A binder for this site on the epsilon subunit of ATP synthase F1, from the canis group, has to satisfy several kinds of chemistry at once. The target offers nonpolar side chains on both strands and helices, with charged groups among them, and loops whose backbone can hydrogen bond to water or to a partner. The problem is to cover the greasy surface without stranding the polar groups.

The target sequence is: MKYLSVEFITPDAFLEVTNVLSITSYTVDGEFVILPGHEKYIIELRSGIIKLKVDTGLSLFYILNPILKVDLYNCKILANQFINACDVNAVILKKYKQDIEKILHCISDKALLKMAQMQLNFINQIVS

The starting design, an 80-residue minibinder, is: DEDSRIARELIKRVKEILDKYDPDEITNDILQELINLHRALKARENKSSKELLALFIANMMITQVLMQRLKKGDFFFPYR

This is the structural model for those sequences.
């Protein structure tokens, strides 16, 4: 059985997930599935969910503004933020939301305000 | 105090890089310095709005530089 090694990389966090059988991700053009041995490729994904099939089932992550690079058996997912779905709870999401709301009052730059709103929308989508 | 100093340093470095912004011009040493300051501030509890804004701006900049490096095949791994 061949496996992918998947690295989630943000400025805040790093996580390696090994023994991955497949990755299901989503682009503007729809679903994109990656199997072990995939040719070298780089693609921007939509913010939202990414699914890693492992021997024990599905491992789910929420990702913000991700880019994915695969080279045969190695995959890097670089994003502003990722959240393991198993770590999601109301306390953690409320904390994230409160932190974003605090900075909204401090932002005057339009581009930064748009990015902060995107992050807030990302957190709100996880709640639903 | 030390926590306020870390936040001021991060804000200062982010501003300097934003004023000169070209992802191709950011050296590995500058990028690592930003990542180290970002992690140090992130590890603190009870952050002010200004400290949270500094983390947010640094996250955007660091991620953009890392993405540019990844696209060019010159990826710098920030956790080693």

The binder's third helix runs along the site, while its second helix and C-terminal tail meet the target around the loop at P11 and D12. All structures and outcomes here come from computational predictions of the interface, not from measurements of affinity. Each design is made from, and compared with, the best design so far.

The first design, T63V/F77D, is predicted to bind more tightly than the start. On the third helix, T63 hydrogen bonds to target N80, whereas the similarly sized valine gives up that bond and rests against target P11, A79 and N80. In the tail, aspartate loses the contacts of F77 with target I9 and F14. A better nonpolar fit at position 63 may outweigh these losses, but neither swap is tested alone. Both are carried forward.

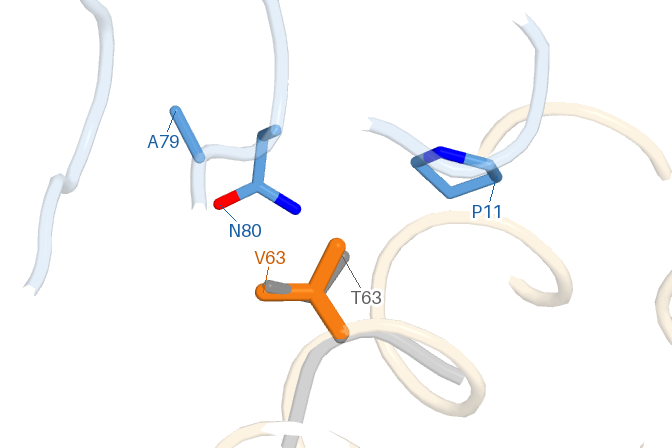
Binder swap T63V, with the old side chain gray, the new one orange, and target P11, A79 and N80 blue. The close-ups each come from a single predicted structure, whose polar contacts are dashed; some don't hold up in repeat predictions, and the text doesn't count them.

R39F/L52F is predicted to leave binding about the same and is not kept. On the second helix, F39 lies against target D12 instead of hydrogen bonding to the P11 backbone. On the third, F52 keeps target D99 and exchanges K102 for Y96, I100 and I103, a wider reach that brings no evident net benefit.

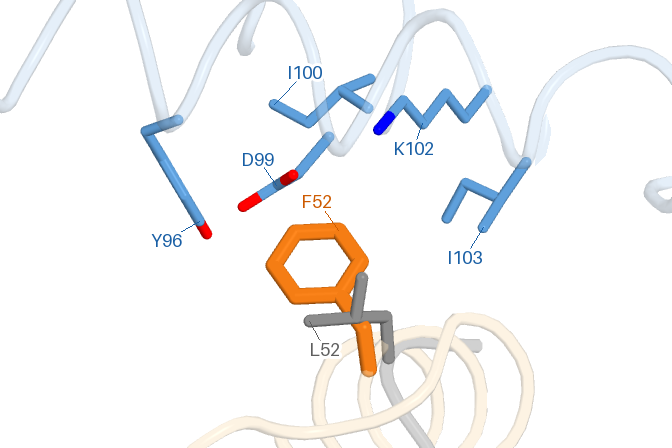
Binder swap L52F among target Y96, D99, I100, K102 and I103.

N59V/F75Y is predicted to weaken binding and is dropped. Binder N59 hydrogen bonds to target N80, including its backbone, while valine cannot and only grazes P11 and N80. In the tail, Y75 preserves the contacts with target I9 and K76, so the missing amide seems the likelier cause.

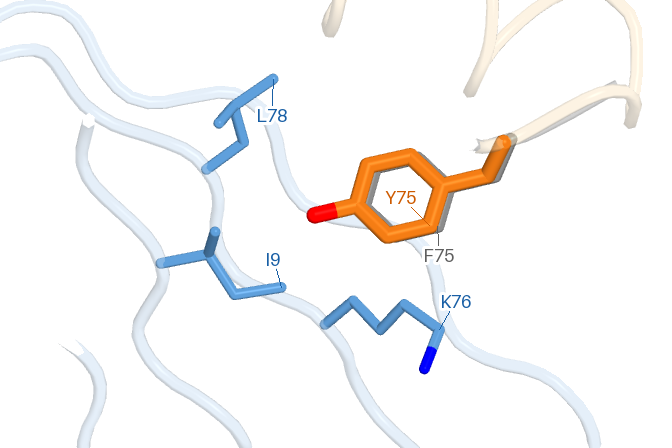
Binder swap F75Y beside target I9, K76 and L78.

M67A/F75P is predicted to be tolerated, without a gain that would carry it forward. M67, on the third helix, covers target N65, I67 and L78, which alanine largely vacates. Proline lets go of target I9 and K76. Neither original side chain appears essential.

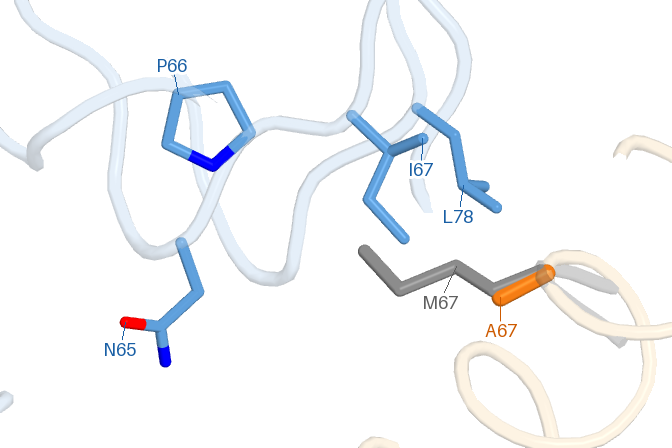
Binder swap M67A facing target N65, P66, I67 and L78.

With I35V/L52M, predicted binding hardly moves, and the best design so far stands. Shortening I35 on the second helix removes only a glancing contact with target P11. Methionine at binder position 52 stays against target D99 but leaves K102.

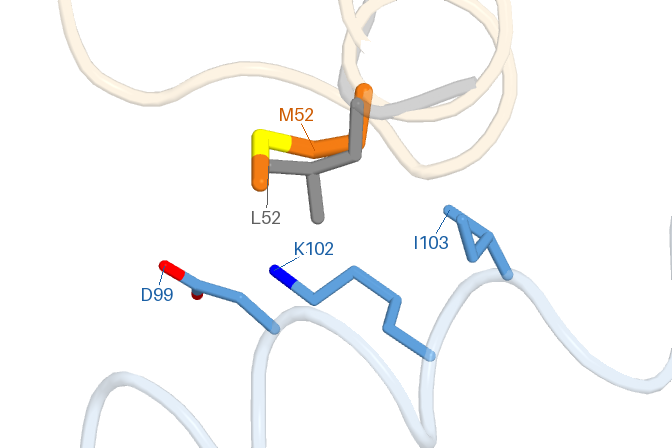
Binder swap L52M near target D99, K102 and I103.

I57S/L66Q is predicted to be neutral and is set aside. Both swaps make the third helix more polar. The short serine scarcely reaches target L112, where isoleucine rests, while glutamine takes over leucine's contact with target L78, perhaps through its methylene groups.

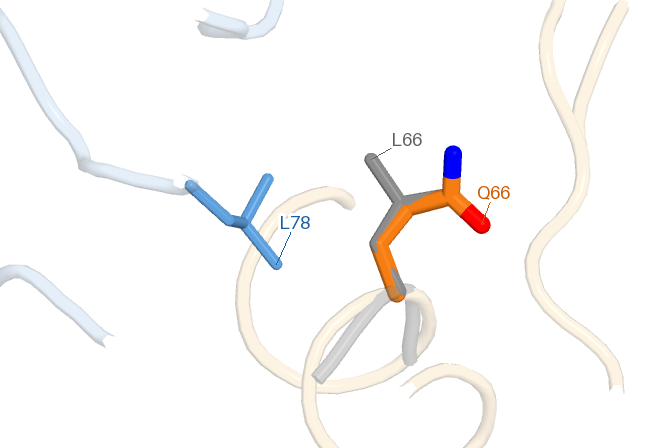
Binder swap L66Q next to target L78.

The K42I/Y79V design is predicted to bind more weakly and is discarded. On the second helix, isoleucine touches target D12 but cannot replace lysine's salt bridge to it. In the tail, Y79 lies against target I9, A13 and F14 and hydrogen bonds to the backbone from T10 to A13, and valine keeps none of this. Either loss could account for the result.

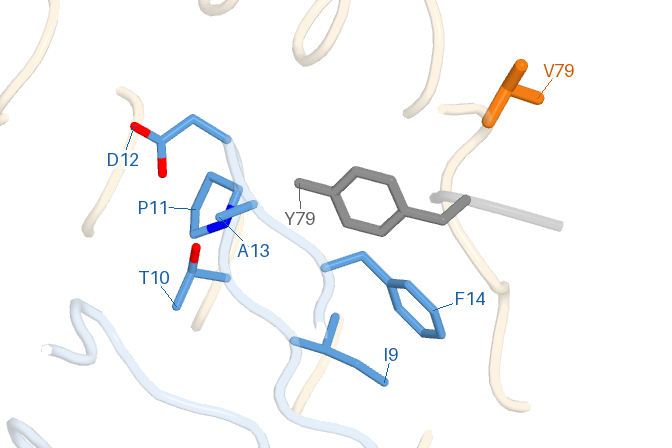
Binder swap Y79V alongside target residues I9 through F14.

I35R/S49G is predicted to diminish binding and is not retained. Binder I35 only brushes target P11, and arginine finds no lasting partner. Binder S49 and its replacement both just skim target K102 and C106. These contacts explain little, although glycine may loosen the start of the third helix, and binder Y79 also slips from target I9 and the T10 backbone.

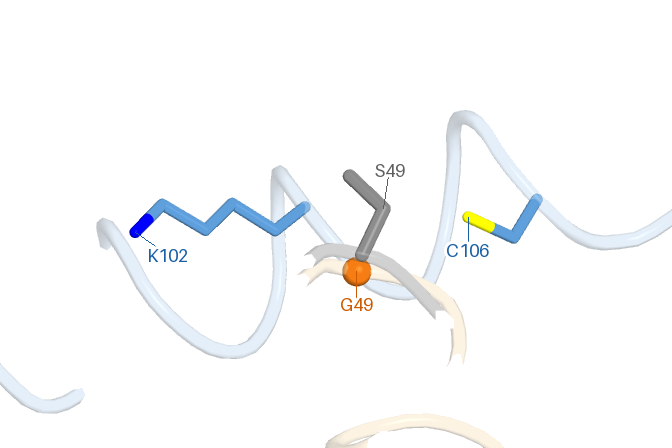
Binder swap S49G near target K102 and C106.

K71Y/F75P makes little difference to predicted binding and is not adopted. Late in the third helix, tyrosine replaces lysine's salt bridge to target E44 with a hydrogen bond and leans on target I42 instead of I67. The carboxylate thus keeps a polar partner, which may soften the change. Binder P75 again makes no stable contact.

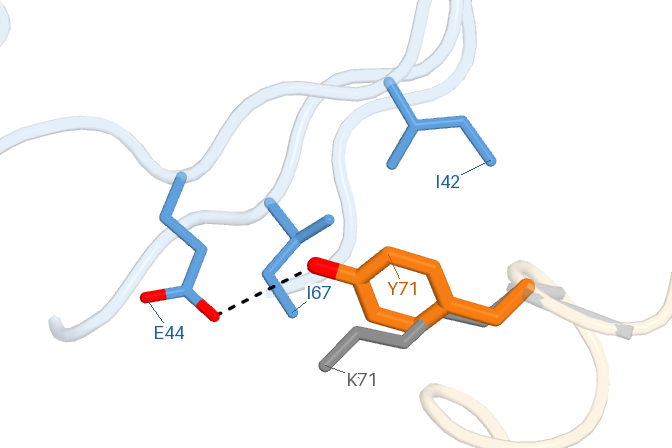
Binder swap K71Y with target I42, E44 and I67.

R39K/I62A is predicted to be tolerated, leaving the best design so far in place. Lysine sits against target D12 and lacks arginine's bond to the P11 backbone. On the third helix, alanine still reaches target P11, suggesting that position 62 needs little bulk.

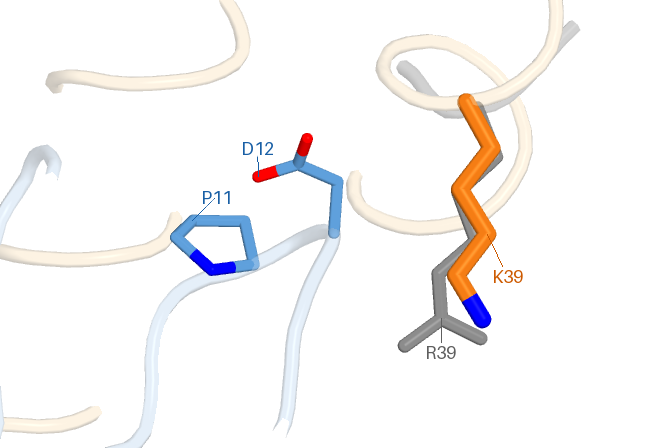
Binder swap R39K beside target P11 and D12.

R39V/Y79F is predicted to be damaging and is dropped. Binder V39 trades the bond to target P11 for contact with D12, just as the tolerated phenylalanine and lysine do. Suspicion therefore falls on binder F79, which still covers target I9, A13 and F14 but makes none of tyrosine's hydrogen bonds to the target backbone. The hydroxyl appears to supply something that the ring alone cannot.

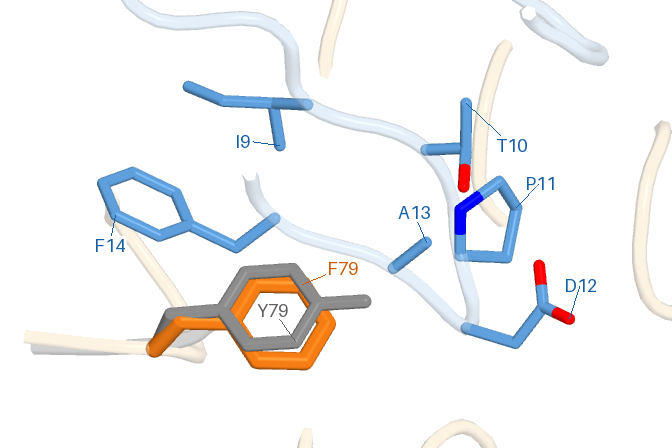
Binder swap Y79F at the target segment from I9 to F14.

Predicted binding is essentially unchanged by K47I/I57L, which is not kept. In the loop before the third helix, isoleucine loses lysine's faint contact with target K102. Leucine at binder position 57 meets target L112 as its isomer does, so the interface chemistry changes little.

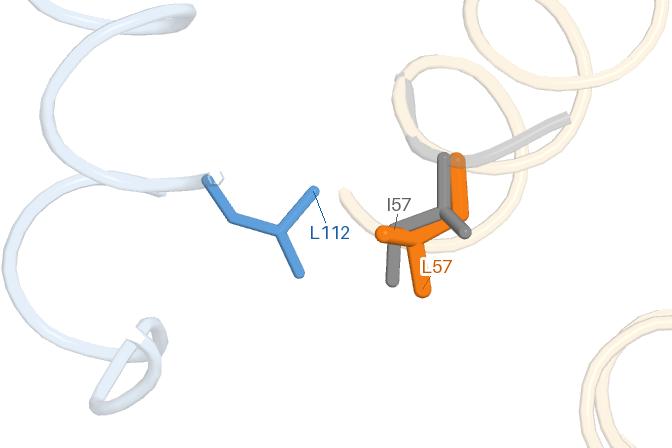
Binder swap I57L next to target L112.

F56D/N59L is predicted to bind about as tightly as the best design so far and does not replace it. F56, on the third helix, occupies a nonpolar patch of target I103, M115 and A116, whereas aspartate hydrogen bonds to target Q81 and Y96 and touches Q119. Leucine abandons the bonds to target N80 and lies on P11 and D12. New contacts elsewhere, including a salt bridge from binder K15 to target D109, suggest that a shifted fit compensates. The N59 amide is therefore not required in every setting.

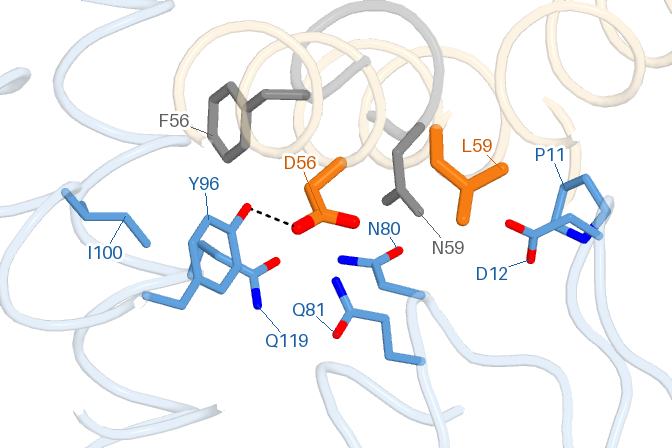
Binder swaps F56D/N59L amid target P11, D12, N80, Q81, Y96, I100 and Q119.

For L53Y/L66N, the prediction is no appreciable change, and neither swap is retained. On the third helix, tyrosine keeps leucine's contacts with target I103 and I107 and adds C106, while N66 nearly loses target L78. The effects may offset each other, or both may be small.

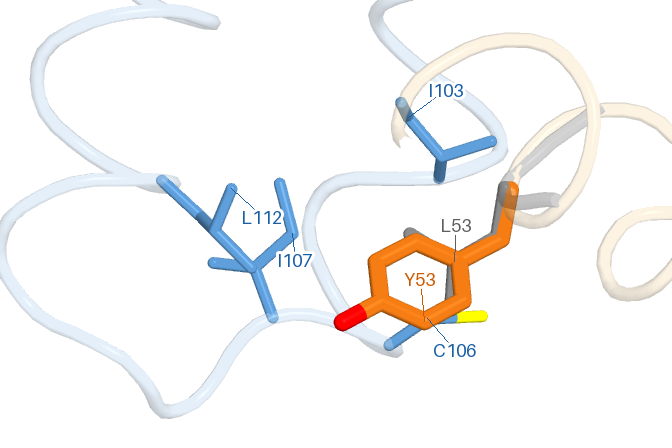
Binder swap L53Y facing target I103, C106, I107 and L112.

R39W/L53K is predicted to be tolerated but is not carried forward. Tryptophan, like the other replacements for binder R39, settles against target D12 without bonding to P11. Lysine leaves target I107, lies along I103 and C106, and hydrogen bonds to the C106 backbone. Its long aliphatic stem plausibly stands in for leucine.

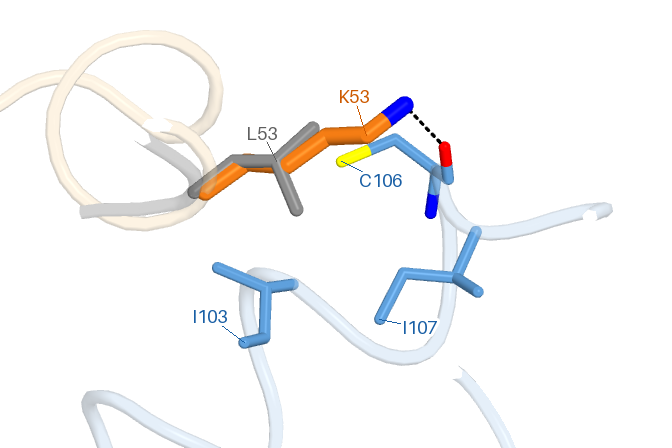
Binder swap L53K beside target I103, C106 and I107.

L52T/M60Y is predicted to strengthen binding. Threonine keeps leucine's contacts with target D99 and K102, adds I103, and hydrogen bonds to K102, which leucine, phenylalanine and methionine do not. Further along the third helix, Y60 keeps methionine's contact with target M115 and exchanges N80 for L112. Binder F56 also gains target I100. The new polar bond, the aromatic cover over the target's helical surface, or both may be responsible. This becomes the best design so far.

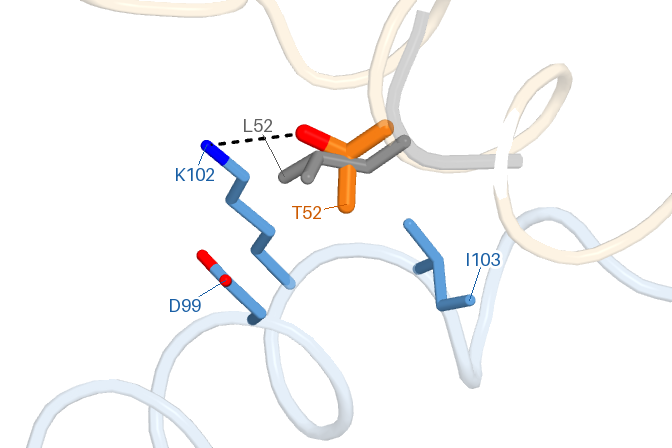
Binder swap L52T with target D99, K102 and I103.

On that new background, N46E/E51Q is predicted to diminish binding and is discarded. Neither binder position, 46 in the loop or 51 in the third helix, holds a contact with the target before or after, so direct contacts do not explain the result. Relocating a negative charge may act indirectly, since binder H38 loses its contact with target P11 and its bond to D12, while binder R39 engages that loop.

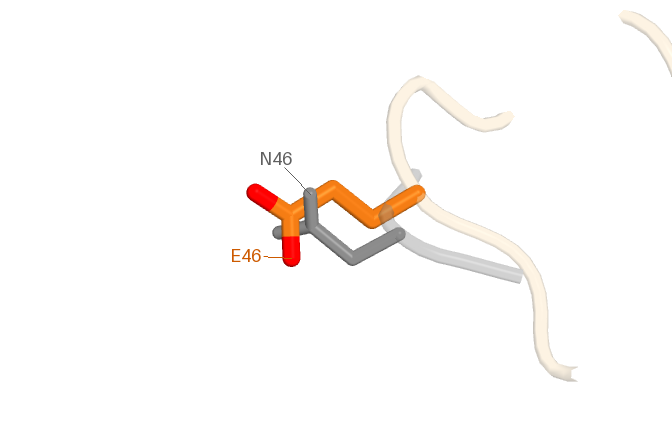
Binder swap N46E, with no target residue close enough to be drawn.

H38I/Y79N is predicted to bind far more weakly and is rejected. On the second helix, isoleucine still touches target P11 and D12 but cannot make histidine's hydrogen bond to D12. Binder N79 retains only target F14, apparently too short to reproduce tyrosine's backbone bonds. Binder N59 also loses target P11 and its bond to the N80 backbone. The large drop may reflect several neighboring polar interactions failing together.

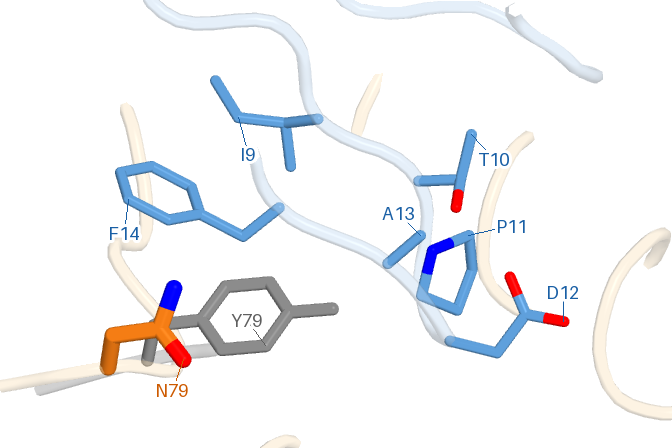
Binder swap Y79N alongside target residues I9 through F14.

The best design overall carries L52T/M60Y/T63V/F77D. It is predicted to bind more tightly than the start, and its interface is modelled with confidence.

Its sequence is: DEDSRIARELIKRVKEILDKYDPDEITNDILQELINLHRALKARENKSSKETLALFIANYMIVQVLMQRLKKGDFFDPYR

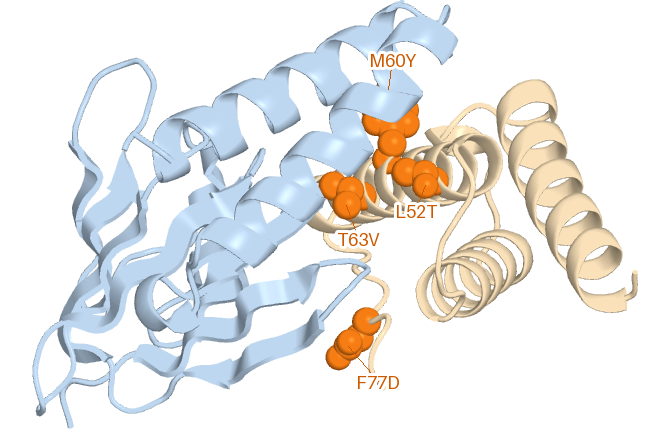
The whole final complex, with the target pale blue, the binder pale orange, and side chains that differ from the start as orange spheres.

The predictions favor a binder that meets the target loop around P11 and D12 with polar groups and lays a mostly nonpolar helix across the rest of the site. The clearest preference is for tyrosine at binder position 79, combining a ring for target I9, A13 and F14 with hydrogen bonds to the backbone. Every design replacing it is predicted to bind more weakly, although each includes another swap. Binder H38 and K42, the polar partners of target D12, are worth keeping, with the caveat that they change only alongside Y79.

Along the third helix, the favored combination is a small hydroxyl-bearing residue at 52 for target K102, an aromatic at 60 over target L112 and M115, and a compact nonpolar residue at 63 between target P11 and N80. Binder F56 and N59 complete this face, although a joint replacement that finds other partners is tolerated. Binder positions 39, 53, 57, 62, 66, 67, 71 and 75 each accept some change, and 77 need not be aromatic. The predictions give no support to adding bulk merely to touch more surface. They also advise caution over removing hydrogen bonds without compensating contacts, placing glycine at the start of the third helix, and rearranging charges nearby, even on residues that never touch the target.